A glycine flanked by two histidines sits on a strand at this site on 6-carboxy-5,6,7,8-tetrahydropterin synthase from Escherichia coli O157:H7. Variants of a 75-residue minibinder were ranked against that target, each made from the running best. All structures and binding outcomes here were computed predictions, with nothing measured.

Target sequence: MMSTTLFKDFTFEAAHRLPHVPEGHKCGRLHGHSFMVRLEITGEVDPHTGWIIDFAELKAAFKPTYERLDHHYLNDIPGLENPTSEVLAKWIWDQVKPVVPLLSAVMVKETCTAGCIYRGE

Starting binder: GVHVEPNFFNVVIPVNDATLAEVKRLRRRYRREVREGKDSDEEIRRKKRLTKILSTLIRVMKQEIKREKARLANQ

Predicted structure:
């Protein structure tokens, strides 16, 4: 019996600012961009269905969290007053893990080449 | 002025009535260009994403401008 990791990628657009960066840093100013979020699910493949979880079910479980982020100003969301990639990844984990127990990682990317992966410690 | 990055990034600095007007004009332009459909599929998708973030920035900029005007009126 082998453990398999699935992933699903989501993209949202939001505004934020990083209030604790050094004075004059551009990230301390209001800005907006696309975020990519990857949810990783790790578990045993069901021998009958051949999958770990239905992707539609995963999408539905993430939808309430997605809707709080997409098209919003992140700094107004409780827990995201300092919305770095690291804080955002942990915050998403805390929202999703209770409803997706097999969640094994959250990755947040703000650029094409760099990101943060949170694995629940 | 308003600076737009092509990938994951749009930057709006500073926040005032003039830059708000610029962002609104830019959003109108992208909406028109998406409707006209002359760009590549990739560019249309990019402009749709940029339109979404421009709408969010406009909302936040309006709130900040309103708050700053109220603060100055109370000095």
């Amino acid at each position: 019996m082998m453990s398999t990791t699935l992933f699903k990628d989501f993209t949202f657009e939001a505004a934020h600012r990083l209030p604790h960066v050094p004075e004059g840093h551009k990230c301390g100013r209001l800005h907006g961009h696309s975020f990519m979020v990857r949810l990783e699910i790790t578990g045993e493949v069901d021998p009958h269905t051949g999958w770990i979880i239905d992707f539609a079910e995963l999408k539905a479980a993430f939808k309430p969290t997605y809707e709080r982020l997409d098209h919003h100003y992140l700094n107004d969301i409780p827990g995201l007053e300092n919305p770095t990639s690291e804080v955002l990844a942990k915050w998403i984990w805390d929202q999703v893990k209770p409803v997706v127990p097999l969640l094994s990682a959250v990755m947040v990317k703000e650029t094409c080449t760099a990101g943060c992966i949170y694995r629940g410690e | 002025g308003v600076h737009v990055e092509p990938n994951f990034f749009n930057v709006v600095i500073p926040v005032n009535d003039a830059t708000l007007a610029e962002v609104k004009r830019l959003r109108r332009r992208y909406r028109r260009e998406v409707r006209e459909g002359k760009d590549s599929d990739e560019e249309i998708r990019r402009k749709k994403r940029l339109t979404k973030i421009l709408s969010t920035l406009i909302r936040v900029m309006k709130q900040e401008i309103k708050r700053e005007k109220a603060r100055l009126a109370n000095q």

## Step 1: Position 13

Consider I to G at position 13, where the binder's loop isoleucine rested against target R29. Relative to the start, predicted affinity was slightly raised, making this the running best. The glycine held no steady contact, but binder F9 gained a backbone hydrogen bond with target G32, and binder N10 bonded to target K26 and R29. A more flexible loop may have let the adjoining strand settle.

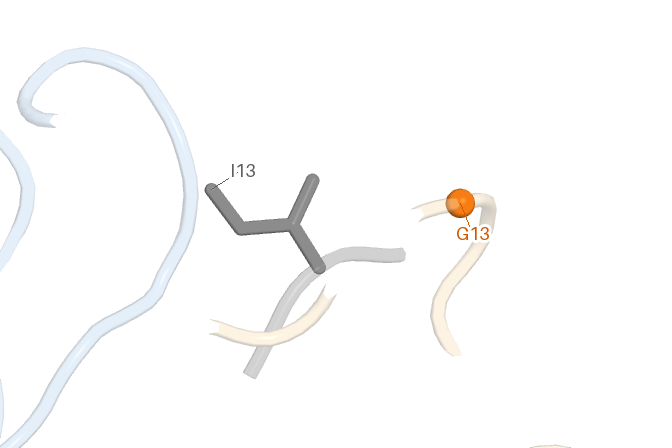
I to G at position 13, with the old binder overlaid on the new pose: old side chains are gray, new ones orange and target residues blue, though none is close enough to appear here. The close-ups each come from a single predicted structure, whose polar contacts are dashed; the text goes by what most predictions agree on, which may be fewer bonds.

## Step 2: Position 11

V to S at position 11 changed a strand residue whose backbone paired with target L30. So here's the deal: predicted binding was slightly worse, and valine stayed. Serine kept the pairing and added a hydrogen bond to L30, but binder N10 lost its bonds to target K26 and R29, which may have outweighed the gain.

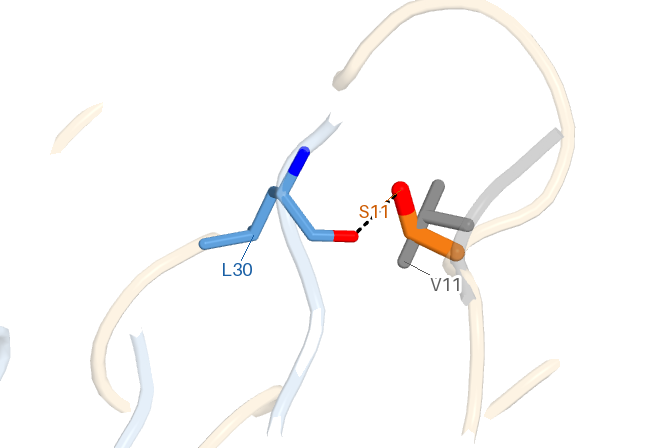
V to S at position 11, beside target L30.

## Step 3: Positions 8, 10, 15 and 59

This step combined F to S at position 8, N to Q at 10, V to D at 15 and R to L at 59. On the target, the phenylalanine had touched K26, H31 and H33, the asparagine K26, R29 and H31, and the arginine H71, while the valine grazed R17 and L30.

When these were introduced, predicted binding held steady, and none was kept. Binder D15 formed a salt bridge with target R17 as binder E64 lost its own, so gains and losses may have cancelled.

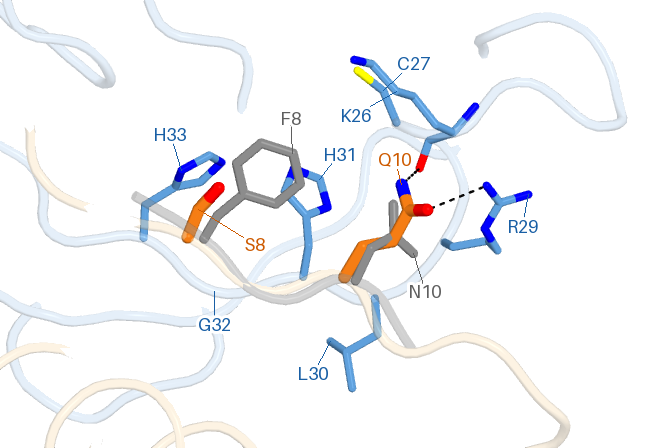
N to Q at position 10 and F to S at 8, near target K26, R29, H31 and H33.

## Step 4: Position 7

N to T at position 7 replaced a loop residue that brushed target G32, H33, S34, T111 and C112. With threonine in place, the binder was predicted to underperform the running best, which stood. Threonine leaned on target C112 and the pose shifted, breaking the backbone bond between binder F9 and target G32, a plausible cause.

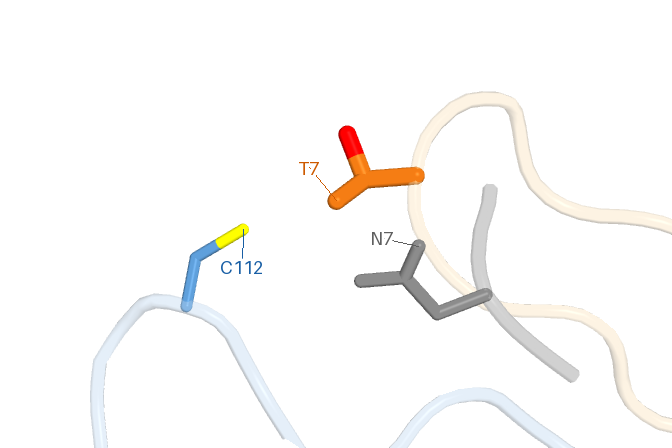
N to T at position 7, near target C112, with the old binder overlaid on the new pose.

## Step 5: Position 8

F to G at position 8 removed the ring lying against target K26, H31 and H33. Due to this mutation, the modelled interaction was greatly reinforced, and it was carried forward. Glycine only skimmed target G32 and H33, while binder T56 gained contact with target H72. Serine here had brought no gain, albeit alongside other mutations, so glycine's backbone freedom may have mattered beyond the loss of bulk.

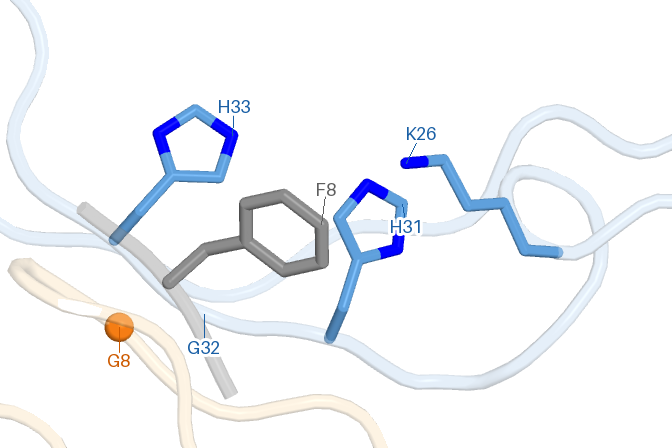
F to G at position 8, with target K26, H31, G32 and H33.

## Step 6: Positions 10, 59, 64 and 67

Consider N to I at position 10, R to K at 59, E to L at 64 and R to K at 67. The asparagine had bonded to target K26 and R29, and the other three to target H71, R17 and D76, respectively. The set tended to improve predicted binding slightly and became the running best.

Both lysines preserved the arginines' interactions. Binder I10 took over backbone pairing with target G32, binder F9 settled against target H31, H33 and E110, and binder L64 covered target L30 and Y73. Extra nonpolar burial may have helped, though no single mutation could be credited.

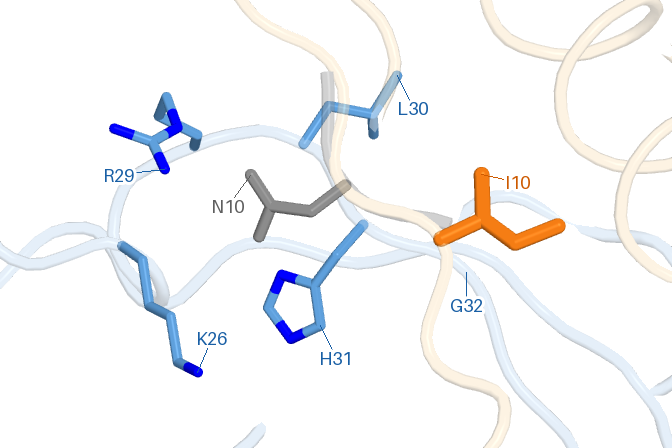
N to I at position 10, with target K26 and R29 through G32.

## Step 7: Positions 5, 12, 56 and 74

Next came E to G at position 5, V to D at 12, T to V at 56 and N to K at 74. The glutamate had formed a salt bridge with target K26, the valine paired with target L30, and the threonine touched target A14 and bonded to H71. The asparagine had no steady partner.

This variant was predicted to bind worse and was dropped. Binder D12 gained a salt bridge to target R29, perhaps too little to repay the lost bonds to K26, L30 and H71.

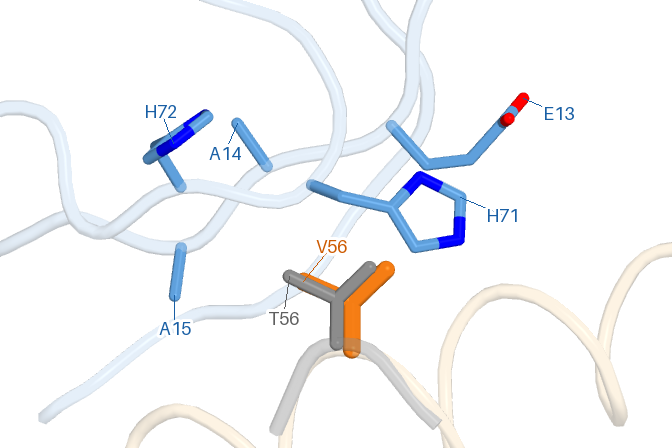
T to V at position 56, near target E13, A14 and H71.

## Step 8: Position 11

V to L at position 11 enlarged a side chain that now touched target R29 and H31. When it was introduced, modelled binding stayed about level, so valine remained. Leucine met target K26 and H31, apparently swapping one contact for a comparable one.

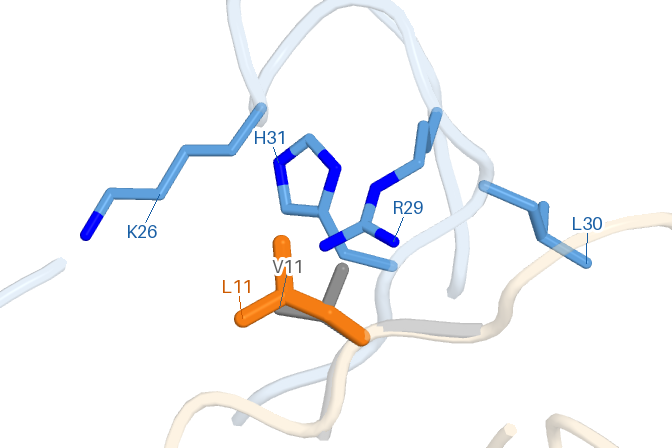
V to L at position 11, with target K26, R29, L30 and H31.

## Step 9: Position 9

F to T at position 9 removed a ring contacting target H31, H33, E110 and T111. With threonine in place, the binder roughly matched the running best in predicted binding and was not adopted. Threonine still touched both histidines and hydrogen-bonded to H33, possibly compensating for its smaller surface.

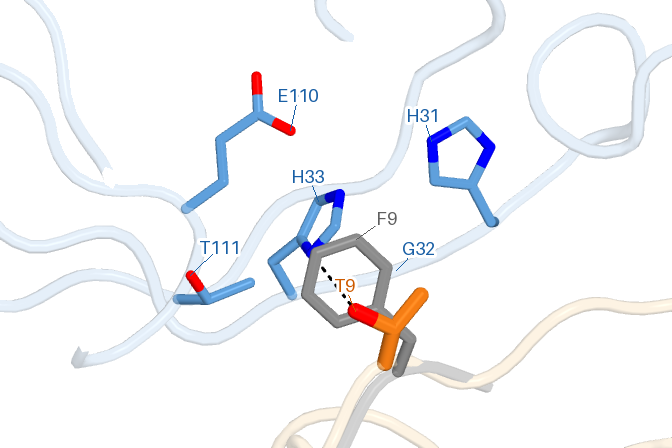
F to T at position 9, with target H31, H33, E110 and T111.

## Step 10: Positions 56, 57, 59 and 64

The binder's second helix took T to L at position 56, L to Y at 57, K to L at 59 and L to W at 64. The threonine and lysine had bonded to target H71, while the leucines together covered target L30, G32 and Y73.

Due to these mutations, the predicted interaction was severely undermined, and they were discarded. No reliable pose emerged, so crowding and lost hydrogen bonds were only guesses at the cause.

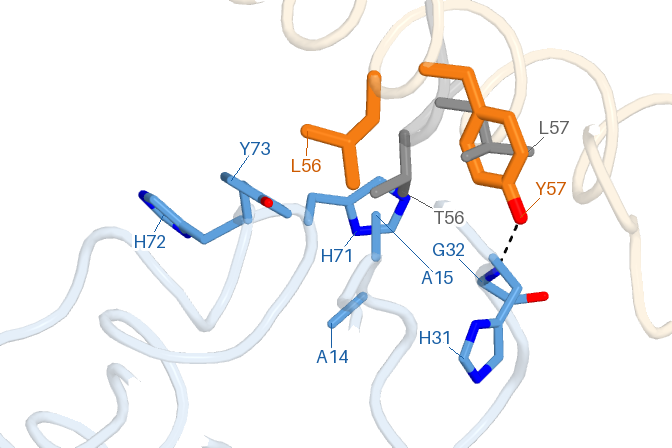
T to L at position 56 and L to Y at 57, with target A14, G32, H71 and Y73.

## Step 11: Positions 9, 10, 12 and 67

Consider F to Q at position 9, I to L at 10, V to Y at 12 and K to A at 67. In order, the old residues had engaged the target's patch around H33, its G32 and L30 backbones, and D76. The combination made predicted binding far worse and was rejected.

Binder L10 kept its pairing, but binder Y12 lay against target K26, R29 and H31 without the L30 backbone bond. Salt bridges to target K26 and D76 also vanished, and these losses may have added up.

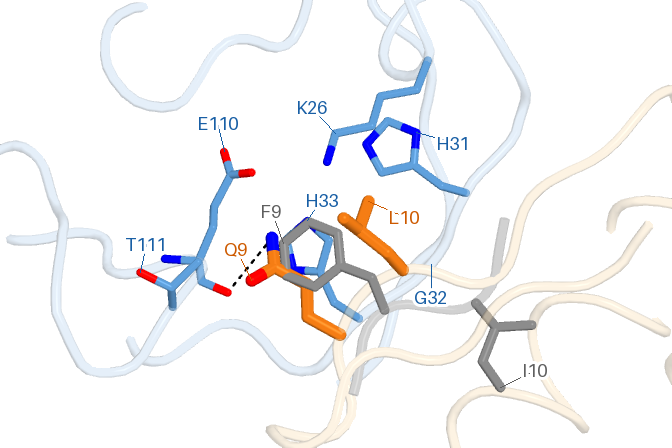
F to Q at position 9 and I to L at 10, near target H31, G32, H33 and E110.

## Step 12: Positions 9, 51, 53 and 67

F to T at position 9 returned, with T to V at 51, I to V at 53 and K to E at 67. The ring had covered the patch around target H33, the isoleucine touched target E13, G32 and H33, and the lysine paired with target D76. Binder T51 had no steady contact.

So here's the deal: predicted binding was about the same, and the running best stood. Binder T9 again bonded to target H33, and V53 touched target G32 through S34. Binder E67 put a like charge near target D76, suggesting that salt bridge was dispensable.

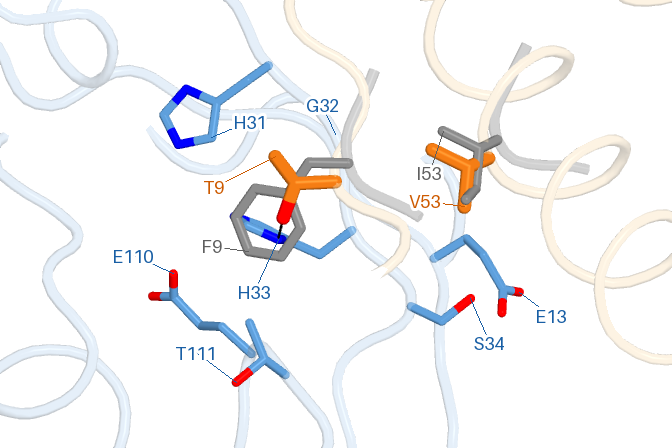
F to T at position 9 and I to V at 53, near target E13 and H31 through S34.

## Step 13: Positions 10, 52, 56 and 57

The mutations were I to N at position 10, K to H at 52, T to W at 56 and L to S at 57. Their old target partners were, respectively, G32, E13, A14 with H71, and L30 with G32. When they were introduced, predicted binding declined, and none was retained.

Binder H52 and W56 both bonded to target E13, but binder N10 lacked the G32 pairing and S57 scarcely reached the target. The new polar contacts probably failed to replace that pairing and the leucine's packing.

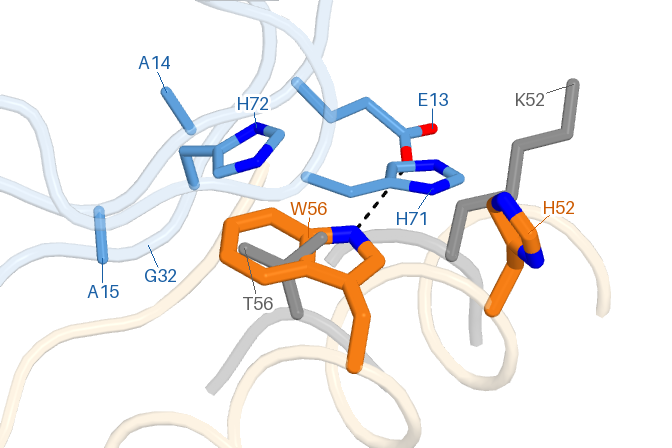
T to W at position 56 and K to H at 52, near target E13, A14, A15 and H71.

## Step 14: Position 53

I to Y at position 53 changed the helix residue resting on target E13, G32 and H33. With tyrosine in place, the binder was predicted to fall far short of the running best, so isoleucine stayed. Tyrosine kept those contacts and bonded to target S34, but binder T56 lost its bond to target H71 and binder L64 left target L30. The larger ring likely nudged the helix out of place.

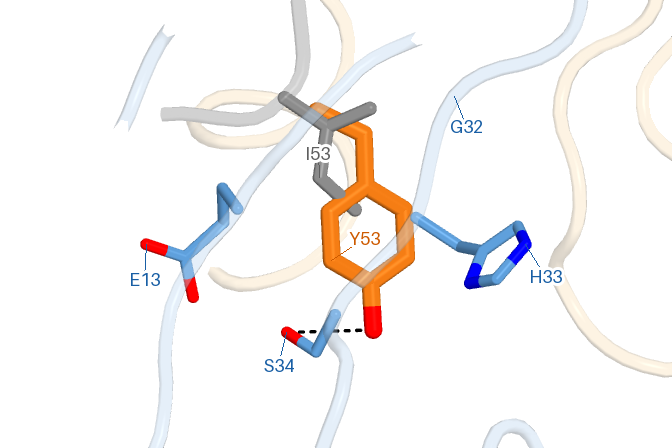
I to Y at position 53, with target E13, G32, H33 and S34.

## What the predictions favored

The best design came from step 6 and ranked far above the start in predicted binding. It carried G8, I10, G13, K59, L64 and K67.

Final binder: GVHVEPNGFIVVGPVNDATLAEVKRLRRRYRREVREGKDSDEEIRRKKRLTKILSTLIKVMKQLIKKEKARLANQ

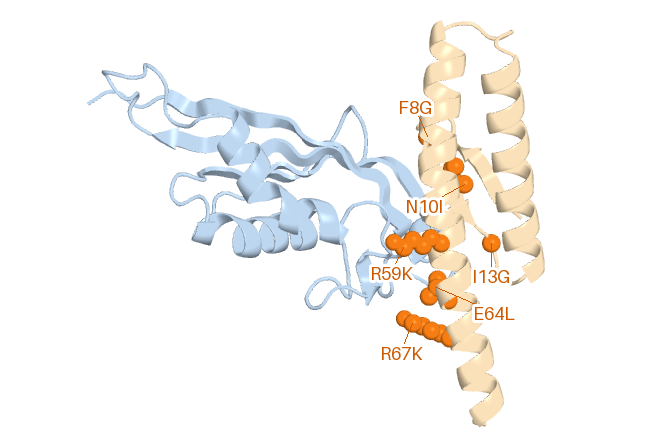
The final complex, with the target pale blue, the binder pale orange and side chains that differ from the start as orange spheres.

The predictions favored a binder strand pairing through positions 10 and 12 with the backbones of target G32 and L30, flanked by glycines at 13 and especially 8. Position 9 accepted phenylalanine or threonine against the target's histidines, and 11 accepted valine or leucine. Serine at 11 cost a little, and threonine at 7 cost more.

On the binder's helix, they favored a modest branched side chain at 53 over target G32, and aliphatic residues at 57, 60 and 64 around target L30 and Y73. The best design also had hydrogen-bonding residues at 56 and 59 for target H71 and a glutamate at 5 for target K26, though none was tested alone. The charge at 67 seemed negotiable. The main thing to avoid was aromatic bulk on this helix face, shown directly at 53 and suggested only by combined mutations at 56, 57 and 64.